User: The target is the HTH-type transcriptional regulator MT1864/Rv1816-like C-terminal domain-containing protein from Nocardia.
Target sequence: MRGFADLGARFAVHDNEIPRVRIDRMAGEYIDFAAQRPEMFTPMFRHDLLQGSGENLRRKTIPIYRSWADLVAGCVPDRAEERAFGLWTNLHGIATLVANGSVELIAPGIDPNRLALRTVAQHLAD
Starting binder: PSPFLRSVIEILEEHEIPEEQSEFTLELAEDAENAAAKLAASGKPDPELAADISFAFQMTVLLLAMLAADAKARHEAESGGGSSN

Backbone model:
């Protein structure tokens, strides 16, 4: 009942910074998590799917994504939904490849943190 | 705790994330793992639930990244304000 509104208020409590700076910091943390704690990017479940409802999970996950999308919209309102989704999926792709060692194997000269910041700039550009 | 939950806890502690935000984050992570365990135990496919579980893990990580970024901004402001006055 209060979950969506309460979550938004919690994230807004420290909204003293320029949205672009907050996005840049988040991108860096996301990549750092992948490098330092790769287990966070490995699915915990495998198979033997079961019947059930995801509605309880969605009560929590949807507001988190909305908070991210709102942050992006606060930075660049034009096409903000597309930008937010594209940026997150790109960051997630970079992080996943960092976590499973693929960047170092395939493209050892690439700095994932620098790439992530470049990706933020690209998705937020007009 | 699982490796995933251990990492969640350590990040929340490392960045001194406020109690309310930490409780919410931990509840989501636990809900996702509990759902995944039930998924594994049942032996029956549920691709929609599997997608919701996968998204819950992904959103836990996204939330942690946003919280950690905000916490670092707070700590930098406190350090600047902590110098002599």
């Amino acid at each position: 009942m209060r979950g969506f509104a309460d979550l938004g208020a919690r994230f807004a409590v420290h909204d003293n910074e320029i949205p672009r700076v907050r996005i840049d910091r988040m991108a860096g943390e996301y990549i750092d998590f992948a490098a330092q704690r790769p287990e966070m990017f490995t699915p915990m479940f495998r198979h033997d799917l079961l019947q059930g409802s995801g509605e309880n999970l969605r009560r929590k996950t949807i507001p988190i994504y909305r908070s991210w999308a709102d942050l992006v919209a606060g930075c660049v309102p034009d096409r903000a939904e597309e930008r937010a989704f594209g940026l997150w999926t790109n960051l997630h792709g970079i992080a996943t490849l960092v976590a499973n060692g693929s960047v170092e194997l395939i493209a050892p000269g690439i700095d994932p943190n620098r790439l992530a910041l470049r990706t933020v700039a690209q998705h937020l550009a007009d | 705790p699982s490796p995933f939950l251990r990492s969640v806890i350590e990040i929340l502690e490392e960045h001194e994330i406020p109690e309310e935000q930490s409780e919410f984050t931990l509840e989501l992570a636990e809900d996702a793992e509990n759902a995944a365990a039930k998924l594994a135990a049942s032996g029956k496919p549920d691709p929609e639930l599997a997608a919701d579980i996968s998204f819950a893990f992904q959103m836990t990580v996204l939330l942690l990244a946003m919280l950690a970024a905000d916490a670092k901004a707070r700590h930098e402001a406190e350090s600047g304000g902590g110098s002599s006055n």
Every structure and every change in binding discussed here comes from a computer model; nothing was measured in a lab. The first candidate carries two mutations, isoleucine 11 to tyrosine and glutamate 33 to methionine. What do those residues do beforehand, and what follows?

Expert: Binder Ile11, in the first helix, packs against the target's Phe33, Arg37 and Met40. Binder Glu33, in the second helix, only grazes target Met44. With both changed, the modelled interaction gets weaker, so the starting design remains the incumbent. Tyr11 gains a hydrogen bond to target Glu29 and keeps Phe33, but gives up Arg37 and Met40; Met33 finds no stable partner. The lost packing may outweigh the new bond, though the pair can't be separated.

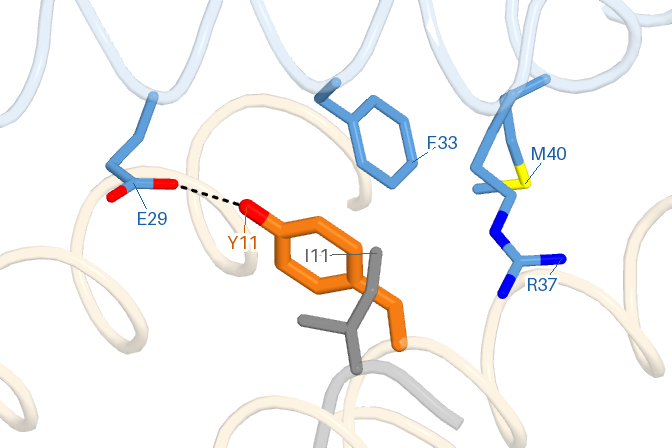
Isoleucine 11 to tyrosine, with the old side chain in gray, the new one in orange and target Glu29, Phe33, Arg37 and Met40 in blue. Here and below, any dashes link polar atoms that lie close in one sampled model; only those that persist from model to model count as bonds in the text.

User: Next is leucine 67 to valine, in the third helix. Leu67 packs on target Phe11. Does trimming it matter?

Expert: Hardly: the modelled interaction stays about level, and the incumbent stands. Val67 is shorter and just brushes Phe11. Since both side chains are greasy, this contact probably contributes little on its own.

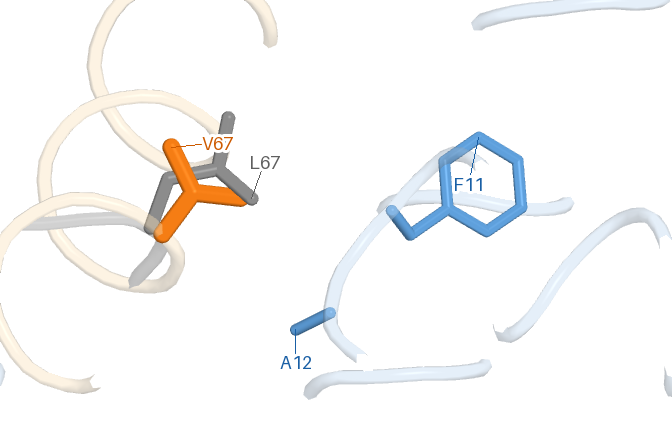
Leucine 67 to valine, beside target Phe11 and Ala12.

User: Now lysine 38 to arginine and valine 61 to proline together. Lys38, in the second helix, lightly touches target Leu50. Val61, in the third, packs on target Tyr30, Met40 and Phe41. Proline inside a helix?

Expert: The modelled interaction gets stronger, and this double mutant becomes the incumbent. Arg38 now packs on target Gln51 and Gly52 and hydrogen-bonds to the backbone of Gly52. Pro61 keeps all three of valine's contacts. Arginine's extra hydrogen-bonding capacity may help at that loop, but the two changes came together, so neither can claim the gain. Proline usually disturbs a helix, and the contacts don't show why it is accepted here.

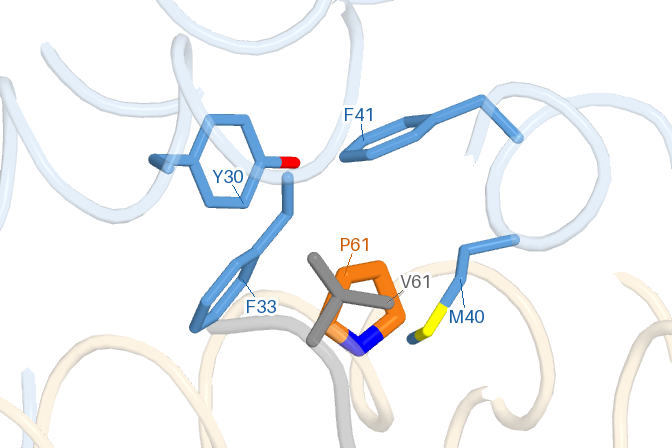
Valine 61 to proline, against target Tyr30, Phe33, Met40 and Phe41.

User: On that background, take proline 18 to aspartate, in the loop between the first two helices, and alanine 40 to arginine, at the end of the second helix. Neither old residue has a lasting contact with the target.

Expert: The modelled interaction gets weaker, and the candidate is dropped. Asp18 does form a salt bridge with target Arg10, while Arg40 merely skims Met44 and Phe45. One visible salt bridge doesn't rescue the design. Perhaps the bulky, charged Arg40 suits its surroundings poorly, but this candidate alone can't settle which mutation is at fault.

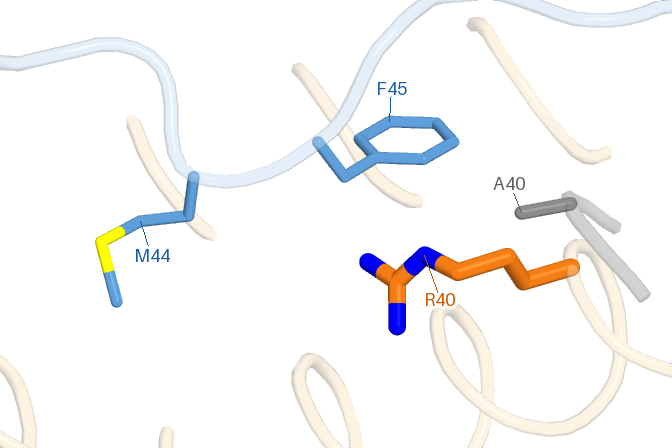
Alanine 40 to arginine, near target Met44 and Phe45.

User: What about proline 61 to histidine with arginine 74 to glutamate? Pro61 packs on target Tyr30, Met40 and Phe41; Arg74, late in the third helix, has no settled contact.

Expert: The modelled interaction is essentially unchanged, so the incumbent keeps its place. On paper the contacts look richer: His61 retains the packing and adds a hydrogen bond to the backbone of target Met40, while Glu74 forms a salt bridge with target Arg10 and a hydrogen bond to His14. Yet binder Val8 loses its hold on Met40, which may offset part of this.

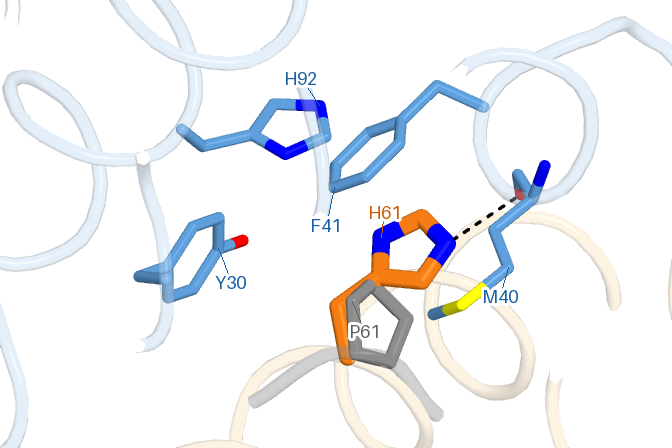
Proline 61 to histidine, with target Tyr30, Met40, Phe41 and His92.

User: Then consider proline 18 to aspartate by itself, again starting from a residue that touches nothing steadily.

Expert: There is no real change in the modelled interaction, and the incumbent stays. This time Asp18 makes no lasting contact at all; its earlier salt bridge to target Arg10 doesn't recur. The side chain probably sits too loosely at the edge to count for much. That also shifts suspicion for the earlier double mutant towards Arg40.

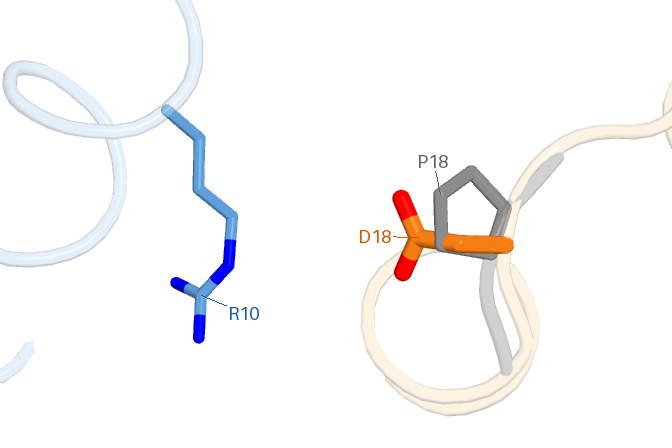
Proline 18 to aspartate, with target Arg10 nearby.

User: Proline 3 to alanine and asparagine 34 to glutamate come next. Pro3, at the start of the first helix, packs on target Glu39. Asn34, in the second, just reaches target Leu49 and Gly52.

Expert: Together they make the modelled interaction weaker, and they are not kept. Ala3 still packs on Glu39, whereas Glu34 loses its light touch on the loop. Swapping a neutral amide for a negative charge may cost something there, but the smaller residue at 3 could also contribute.

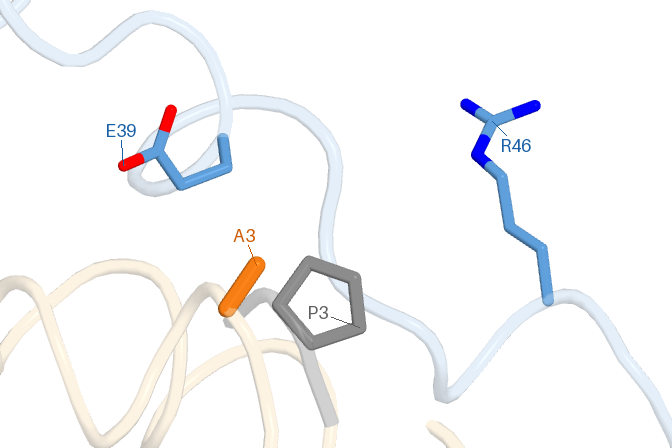
Proline 3 to alanine, beside target Glu39 and Arg46.

User: And phenylalanine 4 to threonine with serine 7 to leucine? Both are in the first helix. Phe4 packs on target Met40; Ser7 packs on Arg37, Glu39 and Met40 and hydrogen-bonds to Glu39.

Expert: The modelled interaction gets weaker, and the incumbent survives. Thr4 has only a faint contact with target Met44. Leu7 holds the same three neighbours but can't make the hydrogen bond to Glu39. The pair swaps a greasy residue for a polar one beside methionine, and a polar one for a greasy one beside glutamate, so a chemical mismatch at both positions is plausible.

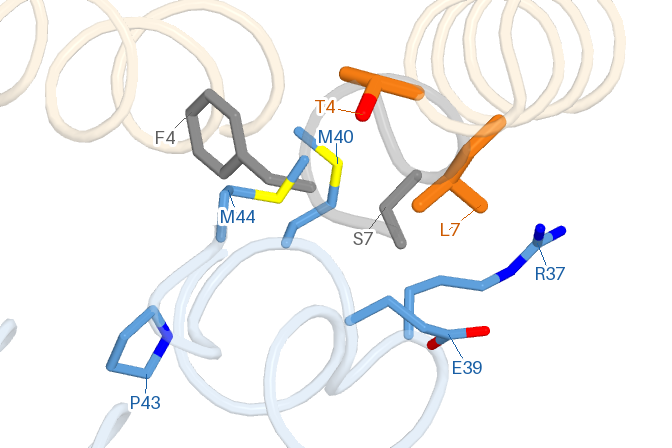
Phenylalanine 4 to threonine and serine 7 to leucine, with target Arg37, Glu39, Met40, Pro43 and Met44.

User: Try histidine 15 to tyrosine and alanine 69 to serine. His15, in the first helix, lies lightly against target Glu29 and Phe33. Ala69, in the third, packs on target Arg25 and Met26.

Expert: Here the modelled interaction gets stronger, and both mutations are carried forward in a new incumbent. Tyr15 packs firmly on Glu29 and Phe33 and hydrogen-bonds to Glu29. Ser69 keeps its packing, hydrogen-bonds to the backbone of target Arg22, and its own backbone bonds to Arg25. Small polar additions that preserve the packing are a likely reason, though the share of each is unknown.

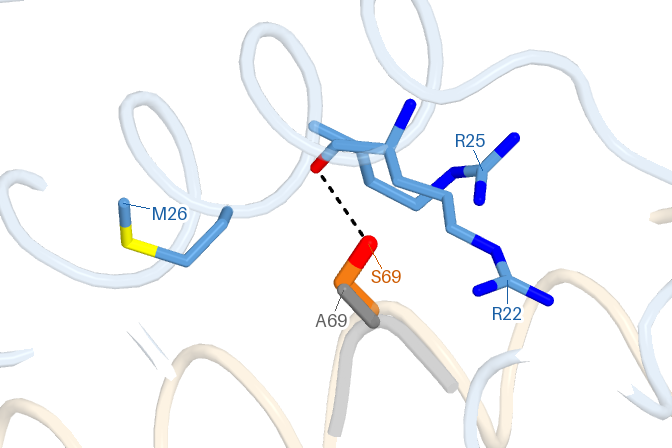
Alanine 69 to serine, against target Arg22, Arg25 and Met26.

User: With those in place, proline 3 becomes histidine and alanine 35 becomes valine. Pro3 packs on target Glu39, and Ala35, in the second helix, lightly meets target Leu57.

Expert: The modelled interaction gets much weaker, so the candidate is rejected. The contacts don't explain it: His3 still packs on Glu39, and Val35 actually gains packing on target Gly52 and Leu57. The extra bulk at 35 might strain the fit, but the culprit can't be identified from this pair.

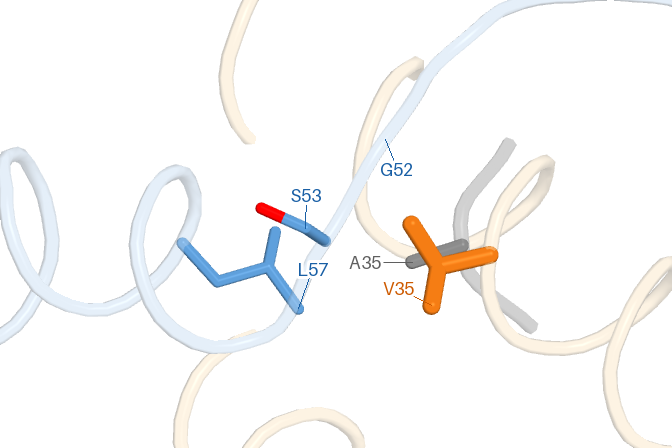
Alanine 35 to valine, near target Gly52, Ser53 and Leu57.

User: Alanine 40 to arginine now appears alone. Ala40 has no steady contact. Does it behave differently without the change at 18?

Expert: No, the modelled interaction gets weaker again, and Ala40 stays. Arg40 now packs on target Asp48, and its backbone hydrogen-bonds to that residue. Opposite charges ought to suit each other, so the contacts don't account for the loss; the long side chain may simply be costly to place here.

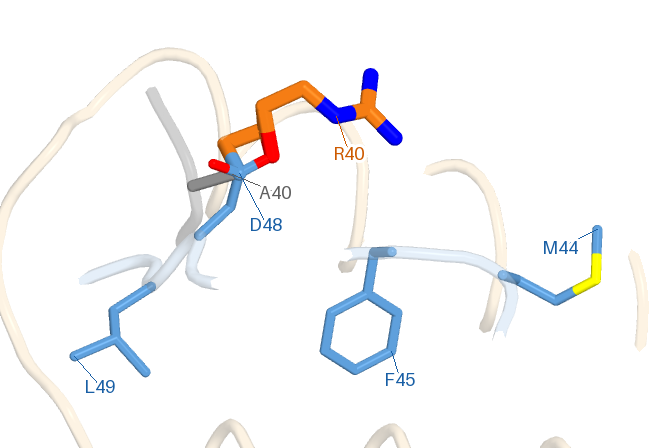
Alanine 40 to arginine, with target Met44, Phe45, Asp48 and Leu49.

User: Alanine 65 to tryptophan is a big jump in size. Ala65, in the third helix, packs on target Met26, Glu29, Tyr30 and Phe33.

Expert: The modelled interaction gets much weaker, and the incumbent is unchanged. Trp65 touches everything alanine did, adds target Trp68 and hydrogen-bonds to the backbone of Met26. But binder Tyr15 loses both its packing and its hydrogen bond at Glu29. The likeliest reading is crowding: a small residue fits this spot, and a large one pushes neighbours aside.

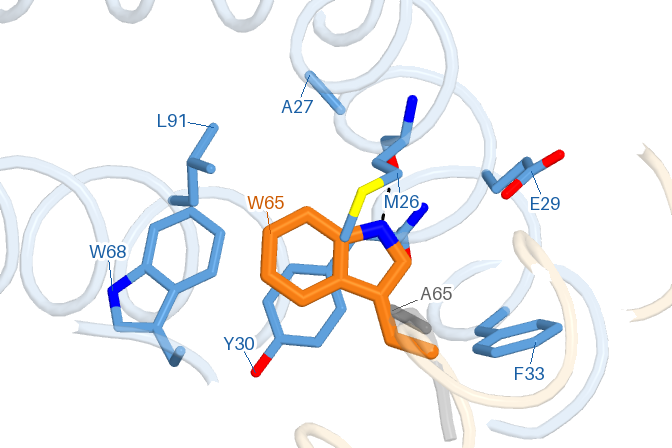
Alanine 65 to tryptophan, among target Met26, Ala27, Glu29, Tyr30, Phe33, Trp68 and Leu91.

User: Glutamate 33 to arginine goes with leucine 49 to methionine. Glu33 has no stable contact, and Leu49, at the start of the third helix, only grazes target Gly54.

Expert: The modelled interaction holds about steady, so neither is adopted. Arg33 makes a salt bridge with target Asp48, as opposite charges would suggest, and Met49 slightly touches Leu57. Meanwhile Pro61 loses Met40 and Leu62 loses Tyr30, which may cancel the benefit.

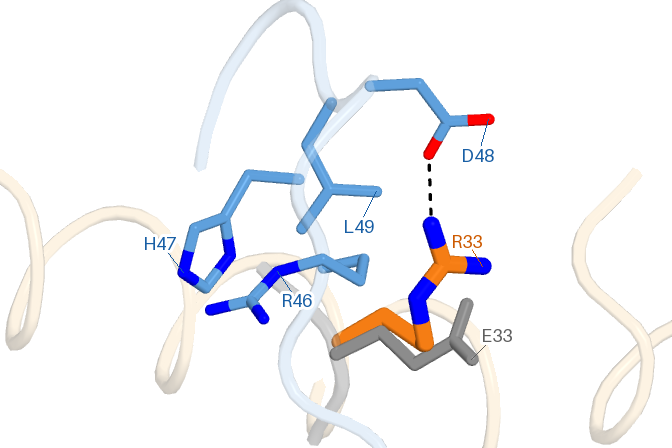
Glutamate 33 to arginine, facing target Arg46, His47, Asp48 and Leu49.

User: Phenylalanine 24 to tyrosine and leucine 62 to asparagine are paired next. Phe24, in the second helix, packs on target Phe4, Lys60 and Ile64; Leu62, in the third, packs on Met26, Tyr30, Trp68 and Trp88.

Expert: This makes the modelled interaction much weaker, and the incumbent stays. Tyr24 looks comfortable, packing on target Leu7, Lys60 and Ile64 and hydrogen-bonding to the backbone of Lys60. Asn62 keeps only faint contacts in leucine's old pocket. A polar amide among greasy and aromatic side chains is the probable problem, although the two mutations weren't separated.

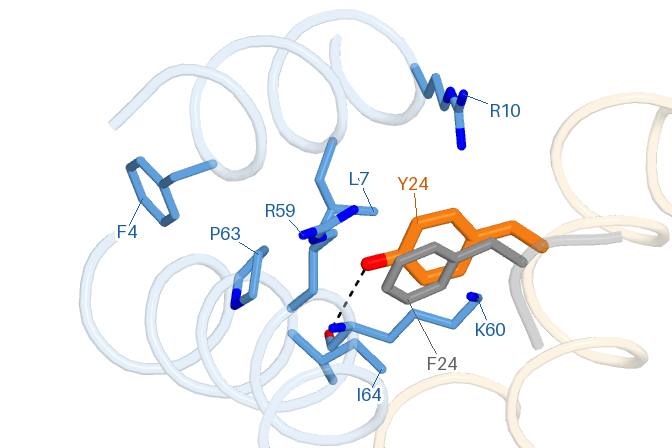
Phenylalanine 24 to tyrosine, with target Phe4, Leu7, Arg10, Arg59, Lys60, Pro63 and Ile64.

User: What if arginine 38 becomes glutamine? In the incumbent, Arg38 lightly touches target Leu50 and Gly52.

Expert: The modelled interaction gets weaker, and Arg38 is retained. Gln38 packs on Leu50 but no longer reaches Gly52. Losing arginine's length and charge may be what hurts, and as a single change this does favor arginine over glutamine at 38.

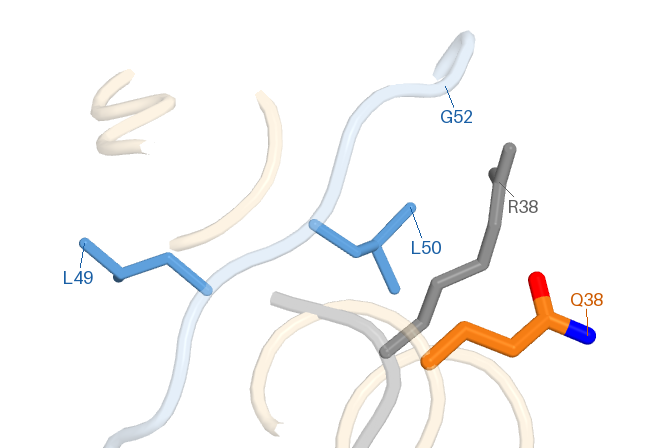
Arginine 38 to glutamine, beside target Leu49, Leu50 and Gly52.

User: Aspartate 31 to glutamate keeps the charge. Asp31, in the second helix, forms a salt bridge with target Lys60.

Expert: The modelled interaction barely moves, and the incumbent remains. Glu31 makes the same salt bridge, so the negative charge appears to matter more than the side chain's exact length.

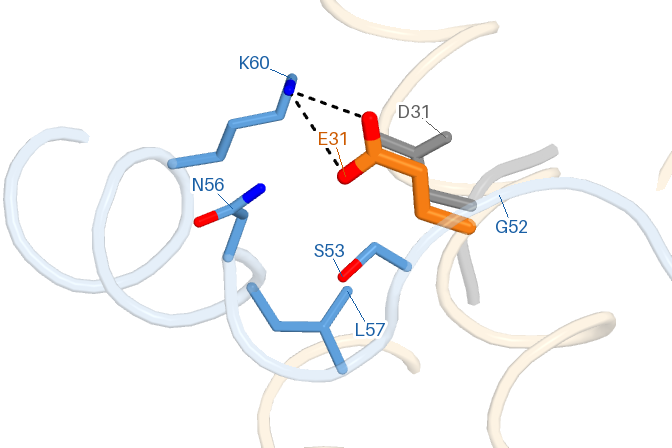
Aspartate 31 to glutamate, near target Gly52, Ser53, Asn56, Leu57 and Lys60.

User: Isoleucine 53 to arginine puts a charge in the third helix. Ile53 has a slight contact with target Leu57.

Expert: The modelled interaction gets stronger, and Arg53 joins the incumbent. It packs on target Phe45, and neighbouring binder Asp52 gains packing on Leu57, while binder Phe55 gives up Trp88. A long, positively charged side chain can lie well against an aromatic ring, which may explain the gain. Being a single mutation, it earns the credit.

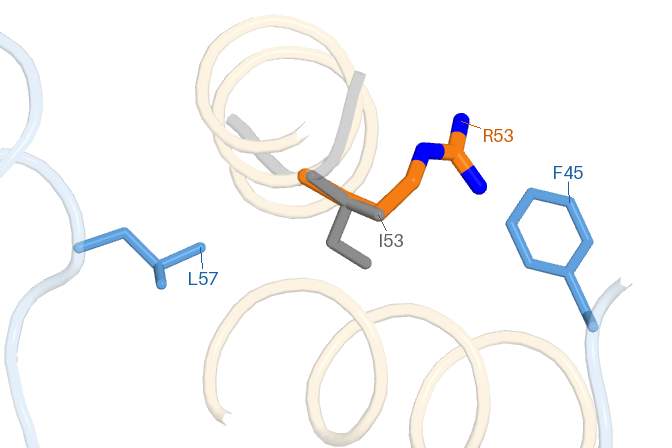
Isoleucine 53 to arginine, with target Phe45 and Leu57.

User: Next, glutamate 27 to methionine, in the second helix. Glu27 has weak contacts with target Met1 and Lys60.

Expert: The modelled interaction is nearly the same, so Glu27 stays. Met27 packs on Lys60, but binder Met66 loses target Met26. Glutamate's charge was making no steady salt bridge here, which may be why it can be spared.

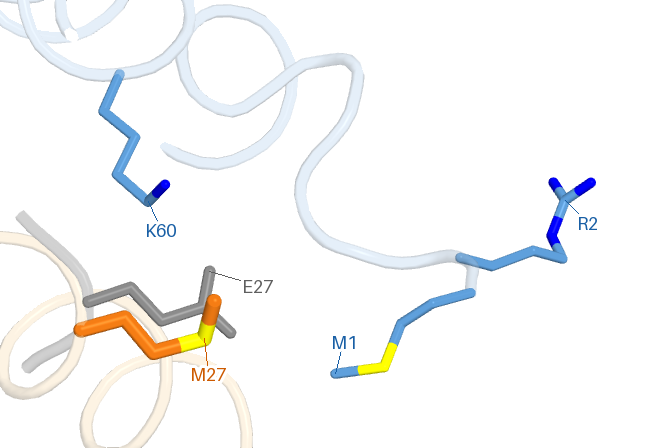
Glutamate 27 to methionine, with target Met1, Arg2 and Lys60.

User: And alanine 73 to glycine, near the end of the third helix, where Ala73 faintly touches target Glu17 and Arg25?

Expert: Again the modelled interaction is about equal, and the incumbent is kept. Gly73 has the same faint contacts. Removing one methyl group from a marginal position probably changes little.

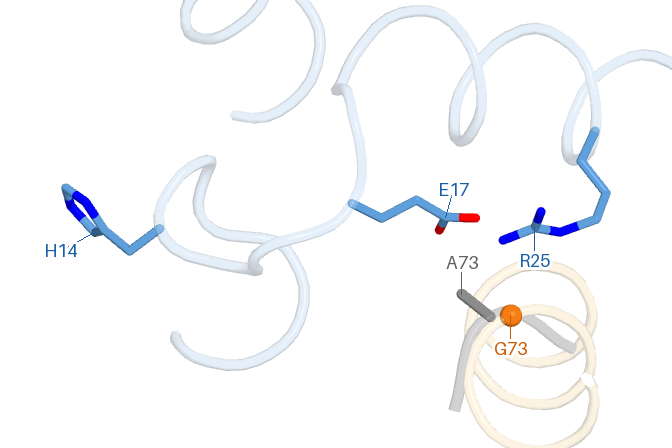
Alanine 73 to glycine, by target His14, Glu17 and Arg25.

User: Which design is best overall, and what does it teach about this target?

Expert: The best is the incumbent carrying Tyr15, Arg38, Arg53, Pro61 and Ser69, with a much stronger modelled interaction than the starting design.
Final binder: PSPFLRSVIEILEEYEIPEEQSEFTLELAEDAENAAARLAASGKPDPELAADRSFAFQMTPLLLAMLASDAKARHEAESGGGSSN

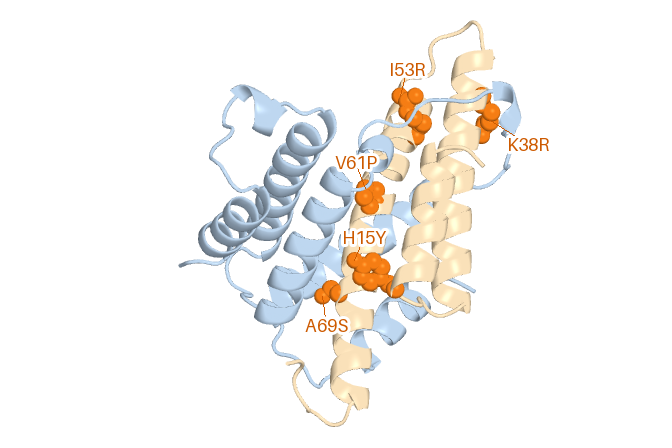
The whole final complex, with the target in pale blue, the binder in pale orange and the changed side chains as orange spheres.

The predictions favor a third helix that presents greasy side chains to the target's hydrophobic groove. Binder Leu62 sits among Met26, Tyr30, Trp68 and Trp88, and Met59 packs nearby; asparagine at 62 was part of a much weaker pair. Position 65 should stay small, since tryptophan there is strongly disfavored. Position 40 also favors alanine over arginine, in both candidates that tried it.

Around this core, charges should be matched. Binder Glu10 and Glu14 pair with target Arg37, Asp70 with Arg22, and Lys72 with Glu29. At 31, either acid serves Lys60. Arginine is favored at 53, against Phe45, and over glutamine at 38, by the Leu50 to Gly52 loop. Tyr15 and Ser69 add hydrogen bonds near Glu29 and Arg22, but were only tested together.

In the first helix, the predictions favor leaving Pro3, Phe4, Ser7 and Ile11 alone, though each was changed only alongside another residue. Positions 18, 27, 67 and 73 tolerate the single swaps tried, so they offer little leverage. Above all, a new contact isn't a gain in itself: several candidates add salt bridges or hydrogen bonds without any predicted improvement.